Nanobody mutations against a DUF982 domain-containing protein

An aspartate sits among the hydrophobic helix residues of this site on a DUF982 domain-containing protein from Paracoccaceae. The structures and binding effects described here were computed, not measured, and may be mistaken.

Target: MWSQPVVFVHEKRGLQSIKSSFEALQILDSWWTKVDGAAYKNAIIVCVSAMQGERTHEDARAAFISALIEGDIDLAPVEKS

Starting nanobody: EVQLVESGGGLVQAGGSLRLFCAASGFTISRHFIAWLRQAPGKRREWVALIGRRGGPIYADSVKDRFTISRDNAKNTVSLQMNSLKPEDTAIYFCARFGPHELGLWGQGTQVTVSS

Predicted complex (target, then binder):
Amino acid sequence: MWSQPVVFVHEKRGLQSIKSSFEALQILDSWWTKVDGAAYKNAIIVCVSAMQGERTHEDARAAFISALIEGDIDLAPVEKS
Amino acid sequence: EVQLVESGGGLVQAGGSLRLFCAASGFTISRHFIAWLRQAPGKRREWVALIGRRGGPIYADSVKDRFTISRDNAKNTVSLQMNSLKPEDTAIYFCARFGPHELGLWGQGTQVTVSS
């Protein structure tokens, strides 16, 4: 579980919110289109490494954000009131 | 009931080759992200090869260019071809389907021992 969710906007699926390295891996392995990018591959590696206890889950969150940017997927703010 | 069962392990001399198999039952292996992992005595379990629905396989640097992961959808299996084996490849090898808290589903493992 990440300390803060990652919220982003998918062209067809609308607003998405995820909060774990497993959810990120599921997305990277399902509807992702830019599968040959360095940030994409790194996000998979860091998510897997976090689930193995070799990296922190916050490292995986940062790697997933980088993959979203590489894939030109718009981030949305996580607002707390 | 869902299962993964590893096979193909054994004793091999350094420089040799071995092919491991991972058979899935109760689910379709091609719809999931599958990993081969290994655990040597006194070490943490580490991933070595990954295969998913998107992109190509991904390998750990320590096995890159020596190991090849592949999937046979008709047989519902994933295999790991291991070439140019080294004594440091000695470990119990597991295949796994990832889950939300830990590795979700994995098998009992198959022992690979590489002698010099």

Numbering is sequential along each chain. Initially, the binder's CDR2 residues Arg53 and Arg54 met that aspartate, target Asp29. Binder Phe33, Trp47, Leu50, Ile58 and Phe98 covered target Leu25, Ile44, Ile45, Val48 and Met51. Each variant was built on the best design so far, and mutations were kept only where stated.

1. R53P and G56R changed CDR2, where Arg53 lay against target Asp29 and hydrogen-bonded to it through its backbone, while Gly56 had no steady partner. The variant was predicted to bind less strongly than the start. The pose shifted and Arg56 bonded to target Tyr40 and the Leu28 backbone, but Pro53 hardly reached Asp29. Proline lacks a backbone NH, which may have contributed.

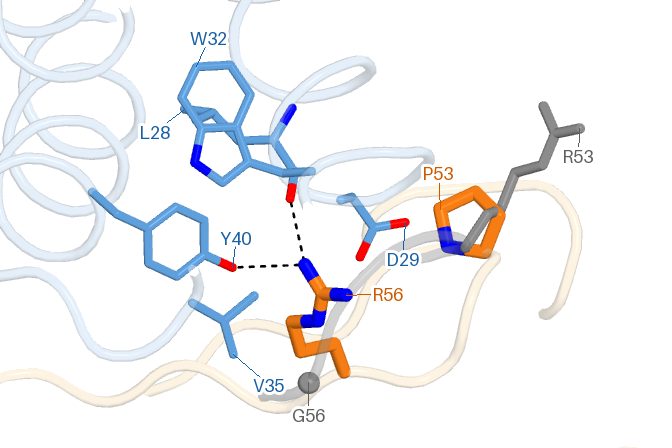
G56R and R53P near target Leu28, Asp29 and Tyr40, with the old binder laid onto the new pose, old side chains gray, new ones orange and target residues blue. Each close-up shows one of several predicted models, with close polar atoms joined by dashes; some don't hold up in repeat predictions, and the text doesn't count them.

2. R53P, R54N and F98L replaced both arginines at target Asp29 and the CDR3 phenylalanine touching target Leu25, Val48 and Met51. Following these mutations, the modelled complex was less stable. Asn54 still bonded to Asp29, but Pro53 only grazed it, and Leu98 kept just Met51. The cost could not be assigned to one mutation.

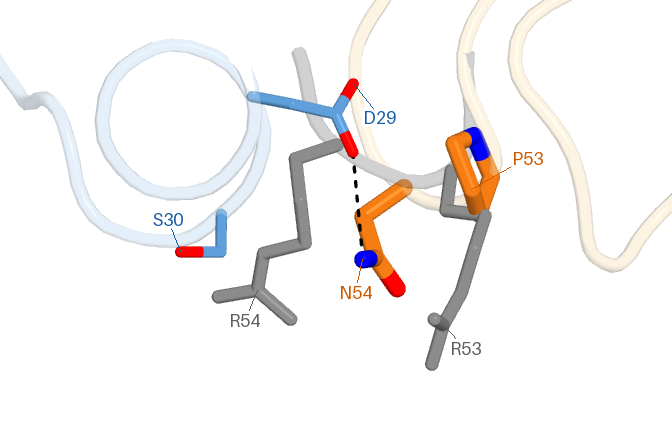
R54N and R53P beside target Asp29 and Ser30, with the old binder laid onto the new pose.

3. G52L enlarged a CDR2 glycine that scarcely met target Asp29. In this binder, it greatly impaired predicted binding. No reliable pose emerged, so crowding by the leucine was only a possible explanation.

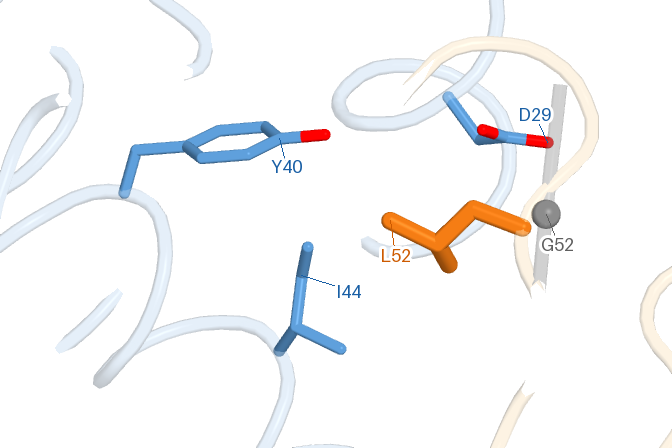
G52L with target Asp29, Tyr40 and Ile44.

4. R54N and I58F replaced Arg54, which contacted target Asp29, Ser30 and the Trp32 backbone, and CDR2 Ile58, which rested on target Ile44 and Ile45. The variant was predicted to bind far less strongly than the start. Its placement was too uncertain for contacts to explain why.

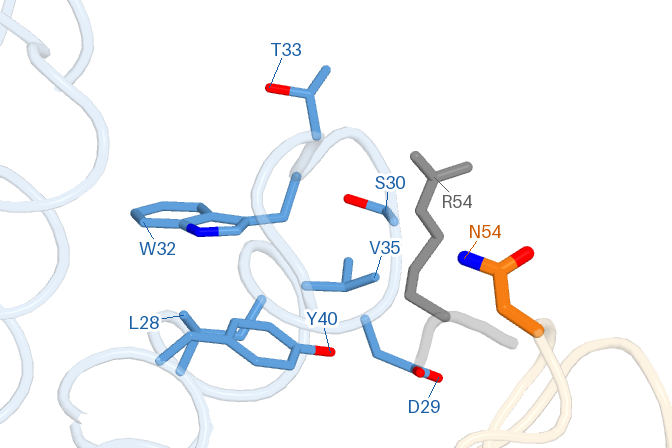
R54N laid onto the earlier pose, near target Asp29, Ser30 and Trp32.

5. F98L and L103F exchanged side chains within CDR3. Phe98 had covered target Leu25, Val48 and Met51, while Leu103 only brushed target Gln52. The computed complex became more stable, and both mutations were kept. Leu98 held Leu25 and Phe103 took over Val48 and Met51, although binder Pro100 left target Phe22. The pair probably fitted this hydrophobic patch better.

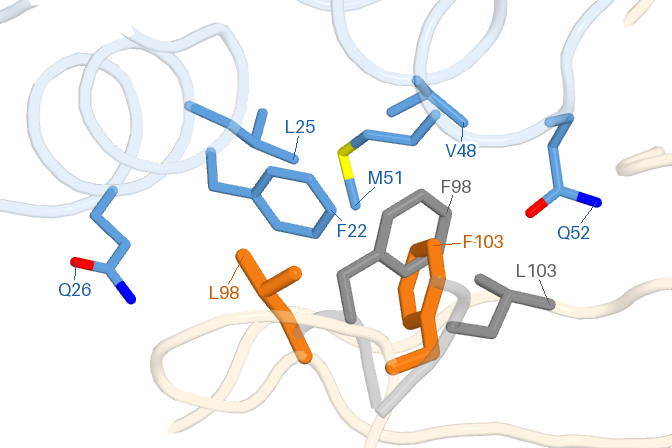
F98L and L103F with target Leu25, Val48, Met51 and Gln52.

6. R53P, I58F and E102G replaced Arg53, now salt-bridged to target Asp29, Ile58, on target Lys41, Ile44 and Ile45, and CDR3 Glu102, which grazed target Phe22. Together they had little effect on predicted binding. In a shifted pose, Phe58 met target Tyr40 and Ile44, and binder Arg44 paired with target Glu54. These gains may have offset Pro53's scant contact with Asp29.

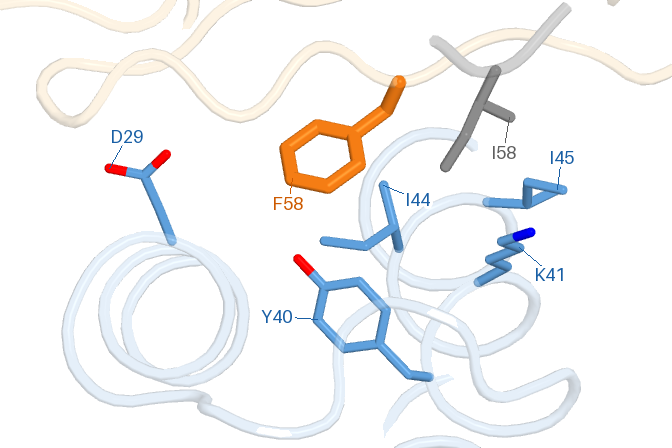
I58F among target Tyr40, Lys41, Ile44 and Ile45.

7. G52L and E102G altered residues that lightly touched target Asp29 and Phe22, respectively. The variant was expected to bind about as strongly as the best design so far. Leu52 settled against Asp29, while binder Phe33 traded target Ile44 and Val48 for Phe22 and Gln26. This background apparently accommodated leucine by exchanging contacts.

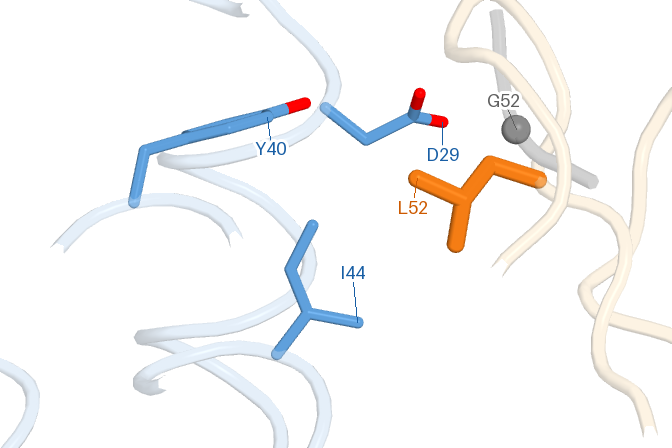
G52L near target Asp29, Tyr40 and Ile44.

8. F33G and R53N removed the CDR1 ring spanning target Leu25, Asp29, Ile44 and Val48, and the arginine paired with Asp29. Afterwards the modelled complex was far less stable and had no dependable pose. Losing the central aromatic, the charge pair or both could have been responsible.

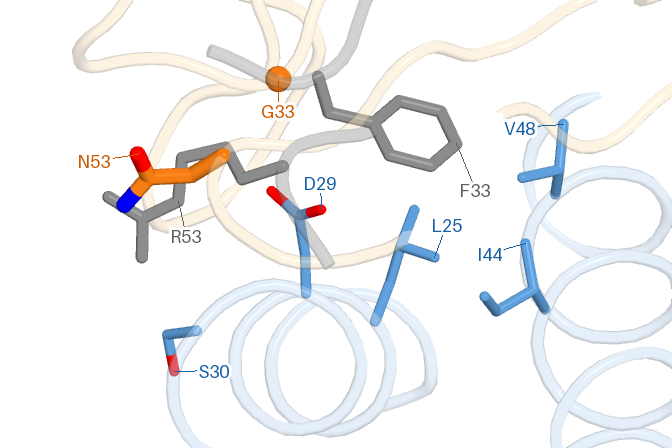
F33G and R53N with target Leu25, Asp29, Ile44 and Val48.

9. R54N alone shortened the arginine that lay along target Asp29 and Ser30 and bonded to the backbones of Ser30 and Trp32. It severely impaired predicted binding. Asn54 merely skimmed Ser30, suggesting that this target loop suited arginine's reach and multiple hydrogen-bond donors.

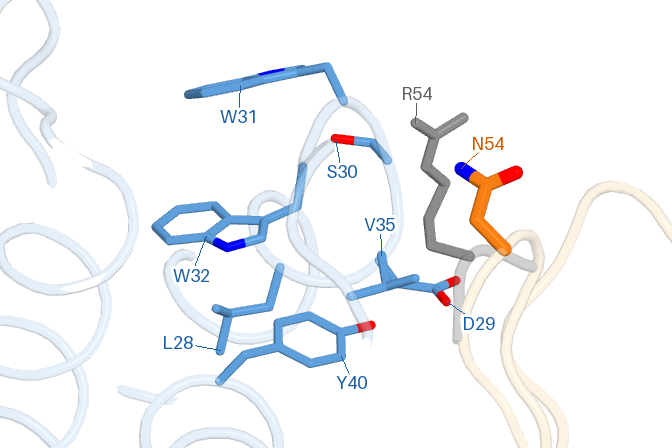
R54N beside target Asp29, Ser30 and Trp32.

10. R54N and I58F returned with the revised CDR3, replacing Arg54 at that loop and Ile58 on target Lys41, Ile44 and Ile45. The variant was predicted to bind less strongly than the best design so far. Phe58 kept the same partners, while Asn54 retained only a bond to the target's Ser30 backbone. The loss was smaller than with R54N alone, so Phe58 may have partly compensated.

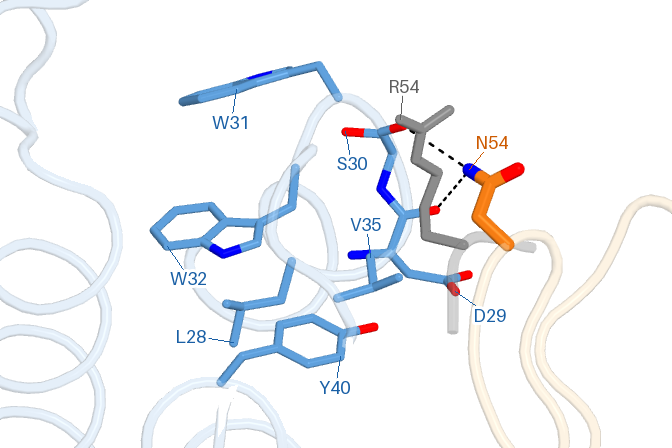
R54N with target Ser30, Trp31 and Trp32.

11. R53P alone removed Arg53's salt bridge and hydrogen bonds with target Asp29, and its contact with Ser30. The computed complex was then much less stable. Pro53 hardly met Asp29, and the pose shifted, bringing binder Lys64 near the like-charged target Lys41. Losing both the positive charge and the backbone donor was the likely cause.

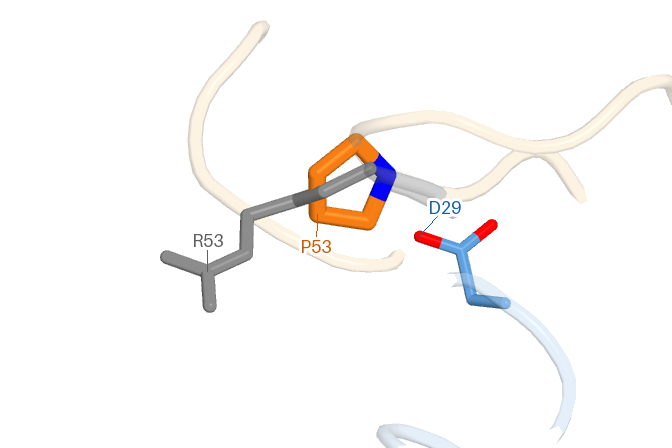
R53P at target Asp29, with the old binder laid onto the new pose.

12. L98R, H101Y and E102N changed CDR3, where Leu98 touched target Leu25 and the other two residues grazed target Phe22. Introduced together, they impaired predicted binding. Arg98 lay against target Leu25 and Gln26, Tyr101 and Asn102 stayed peripheral, and binder Arg54 lost its bond to target Ser30. A charge beside the hydrophobic patch may have been costly, though it was not tested alone.

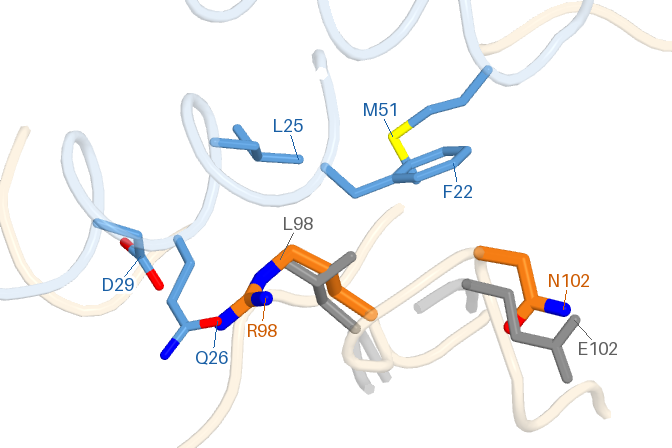
L98R and E102N with target Phe22, Leu25, Gln26 and Met51.

13. R54Y and I58L replaced the arginine at the target's Ser30 loop and the isoleucine on target Lys41, Ile44 and Ile45. The variant was expected to bind far less strongly than the best design so far. No trustworthy pose was available, but the result matched the other losses of Arg54.

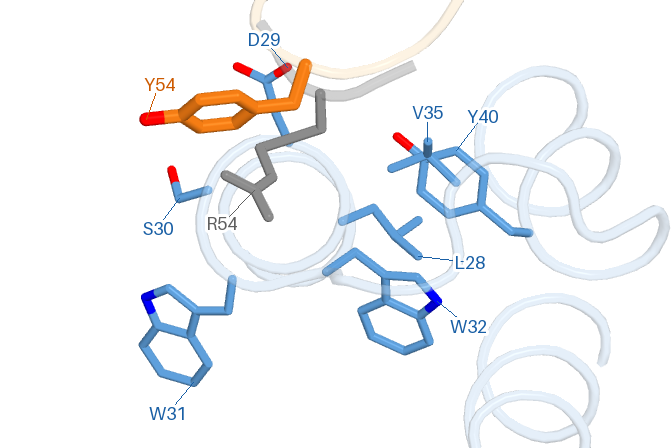
R54Y near target Asp29, Ser30 and Trp32.

14. G56R, I58F and E102G changed the unengaged Gly56, Ile58 on the target's Ile44 helix, and Glu102 at the edge of target Phe22. The modelled complex became more stable, and all three were kept. Arg56 hydrogen-bonded to target Tyr40, and Phe58 lay against Tyr40 and Ile44. The pose shifted, moving binder Phe33 from target Ile44 and Val48 to Phe22 and Gln26. Unlike variant 6, this one added Arg56 and retained Arg53, plausibly letting it engage both Tyr40 and Asp29.

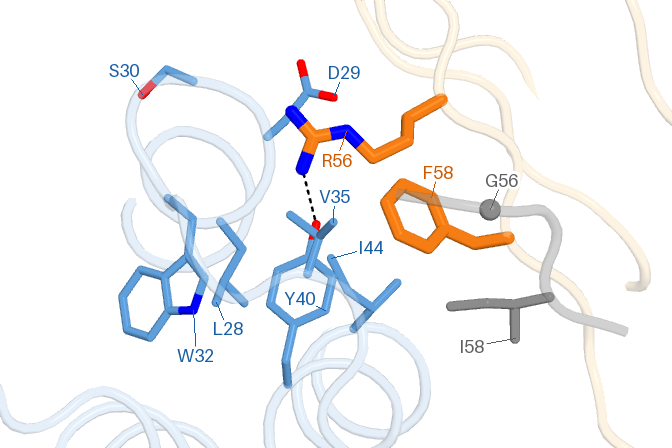
I58F and G56R with target Val35, Tyr40 and Ile44.

15. P100Y and F103L replaced CDR3 residues now resting on target Phe22 and Gln52, respectively. They greatly impaired predicted binding. Tyr100 touched target Met1 and Phe22 and Leu103 kept Gln52, while binder Phe33 lost Phe22. These contacts hardly explained so large a drop; proline's rigidity or the ring at 103 may have supported the loop.

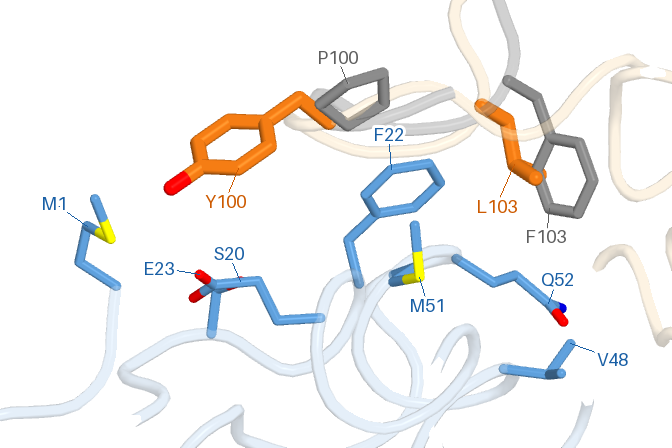
P100Y and F103L with target Met1, Phe22 and Gln52.

16. G102F put a ring on a CDR3 glycine that only brushed target Met51. The variant was predicted to bind much less strongly than the best design so far. Phe102 reached target Met51 and Gln52, but binder Phe103 lost Gln52 and binder Phe33 lost target Phe22 and Gln26. The added bulk seemingly displaced more useful contacts.

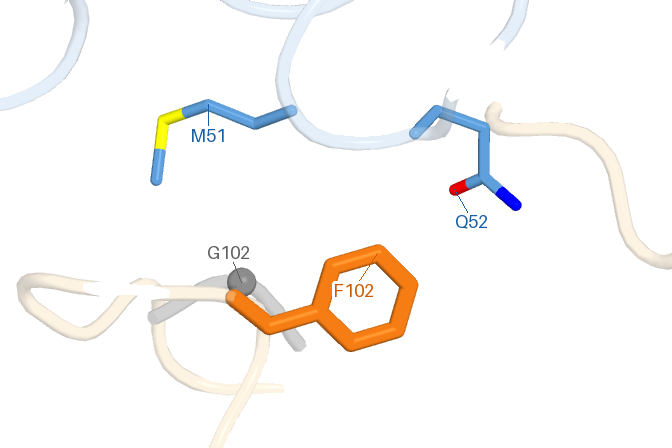
G102F beside target Met51 and Gln52.

17. G52L again replaced the glycine that scarcely reached target Asp29. Following this mutation, the computed complex was more stable, and Leu52 was kept. It spanned target Asp29 and Ile44, binder Leu50 regained target Val48, and binder Arg53 bonded to the target's Gln26 backbone. The pose adopted in variant 14 probably left a space that leucine could fill.

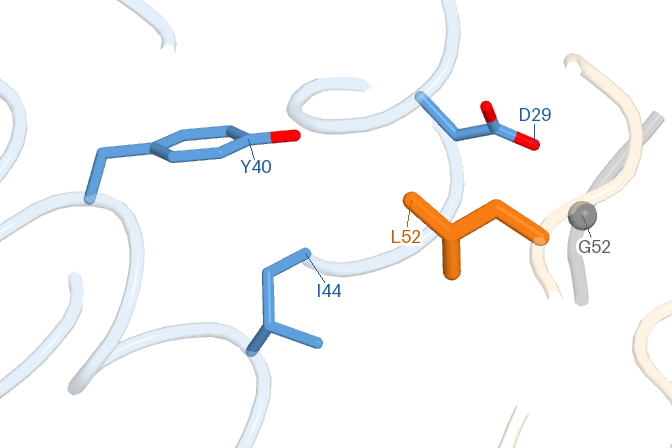
G52L alongside target Asp29, Tyr40 and Ile44.

18. H101M changed a CDR3 histidine that grazed target Met51. It had essentially no effect on predicted binding and was not kept. Met101 was equally peripheral, which probably explained the indifference.

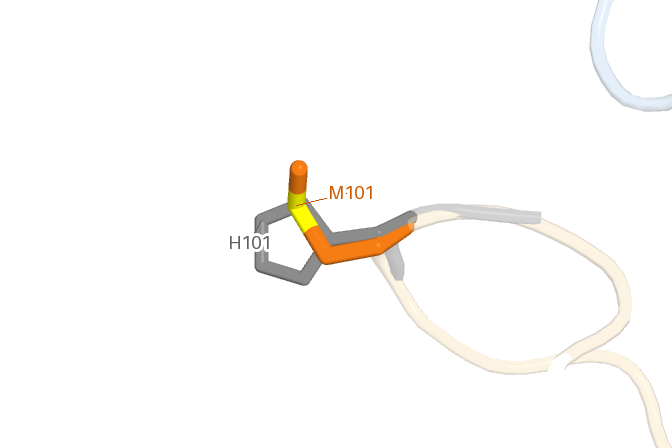
H101M, with no target residue close enough to be drawn.

19. L98Y replaced the CDR3 leucine that now lay against target Phe22 and Met51. The variant was expected to bind far less strongly than the best design so far. Tyr98 kept only Met51, and binder Phe103 lost target Val48. A larger ring with a polar tip probably disturbed the fit of the two residues.

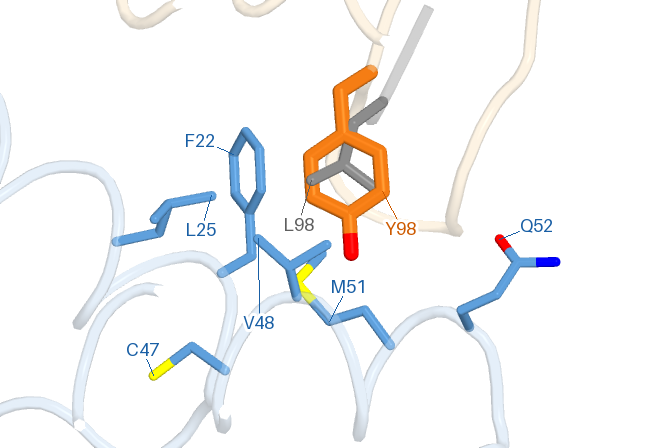
L98Y with target Phe22, Val48 and Met51.

The best design overall was variant 17, carrying G52L, G56R, I58F, F98L, E102G and L103F. It was predicted to bind far better than the start, with a confidently modelled interface.

Final nanobody: EVQLVESGGGLVQAGGSLRLFCAASGFTISRHFIAWLRQAPGKRREWVALILRRGRPFYADSVKDRFTISRDNAKNTVSLQMNSLKPEDTAIYFCARLGPHGFGLWGQGTQVTVSS

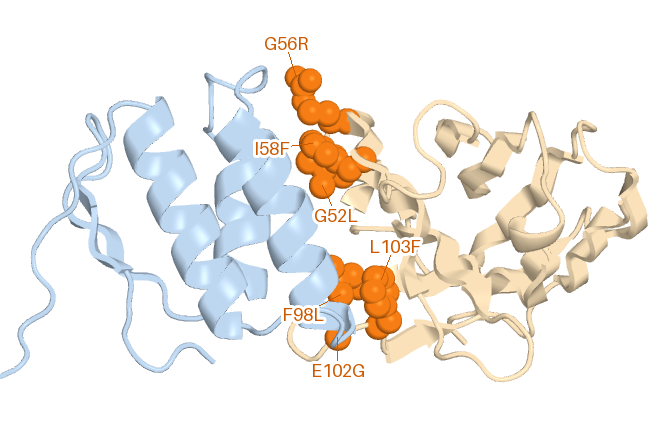
The final complex, with the target pale blue, the binder pale orange and side chains that differ from the start as orange spheres.

For this target, the predictions favored arginines at binder positions 53 and 54, engaging target Asp29 and the Ser30 loop. Nearby, they favored binder Arg56 and an aromatic Phe58 around target Tyr40, a gain seen together with Gly102. Leucine at 52, against target Asp29 and Ile44, helped only once those were present.

On the hydrophobic face, the favored design used binder Phe33 over target Phe22 and Leu25, Leu98 and Pro100 at Phe22, and Phe103 with Trp47 and Leu50 around target Val48. Position 101 tolerated methionine. The predictions argued against replacing Arg54, and against proline at 53, tyrosine at 98 or phenylalanine at 102. Variants that removed Phe33, put arginine at 98 or replaced Pro100 and Phe103 also fared poorly, although those mutations were only tried in combinations.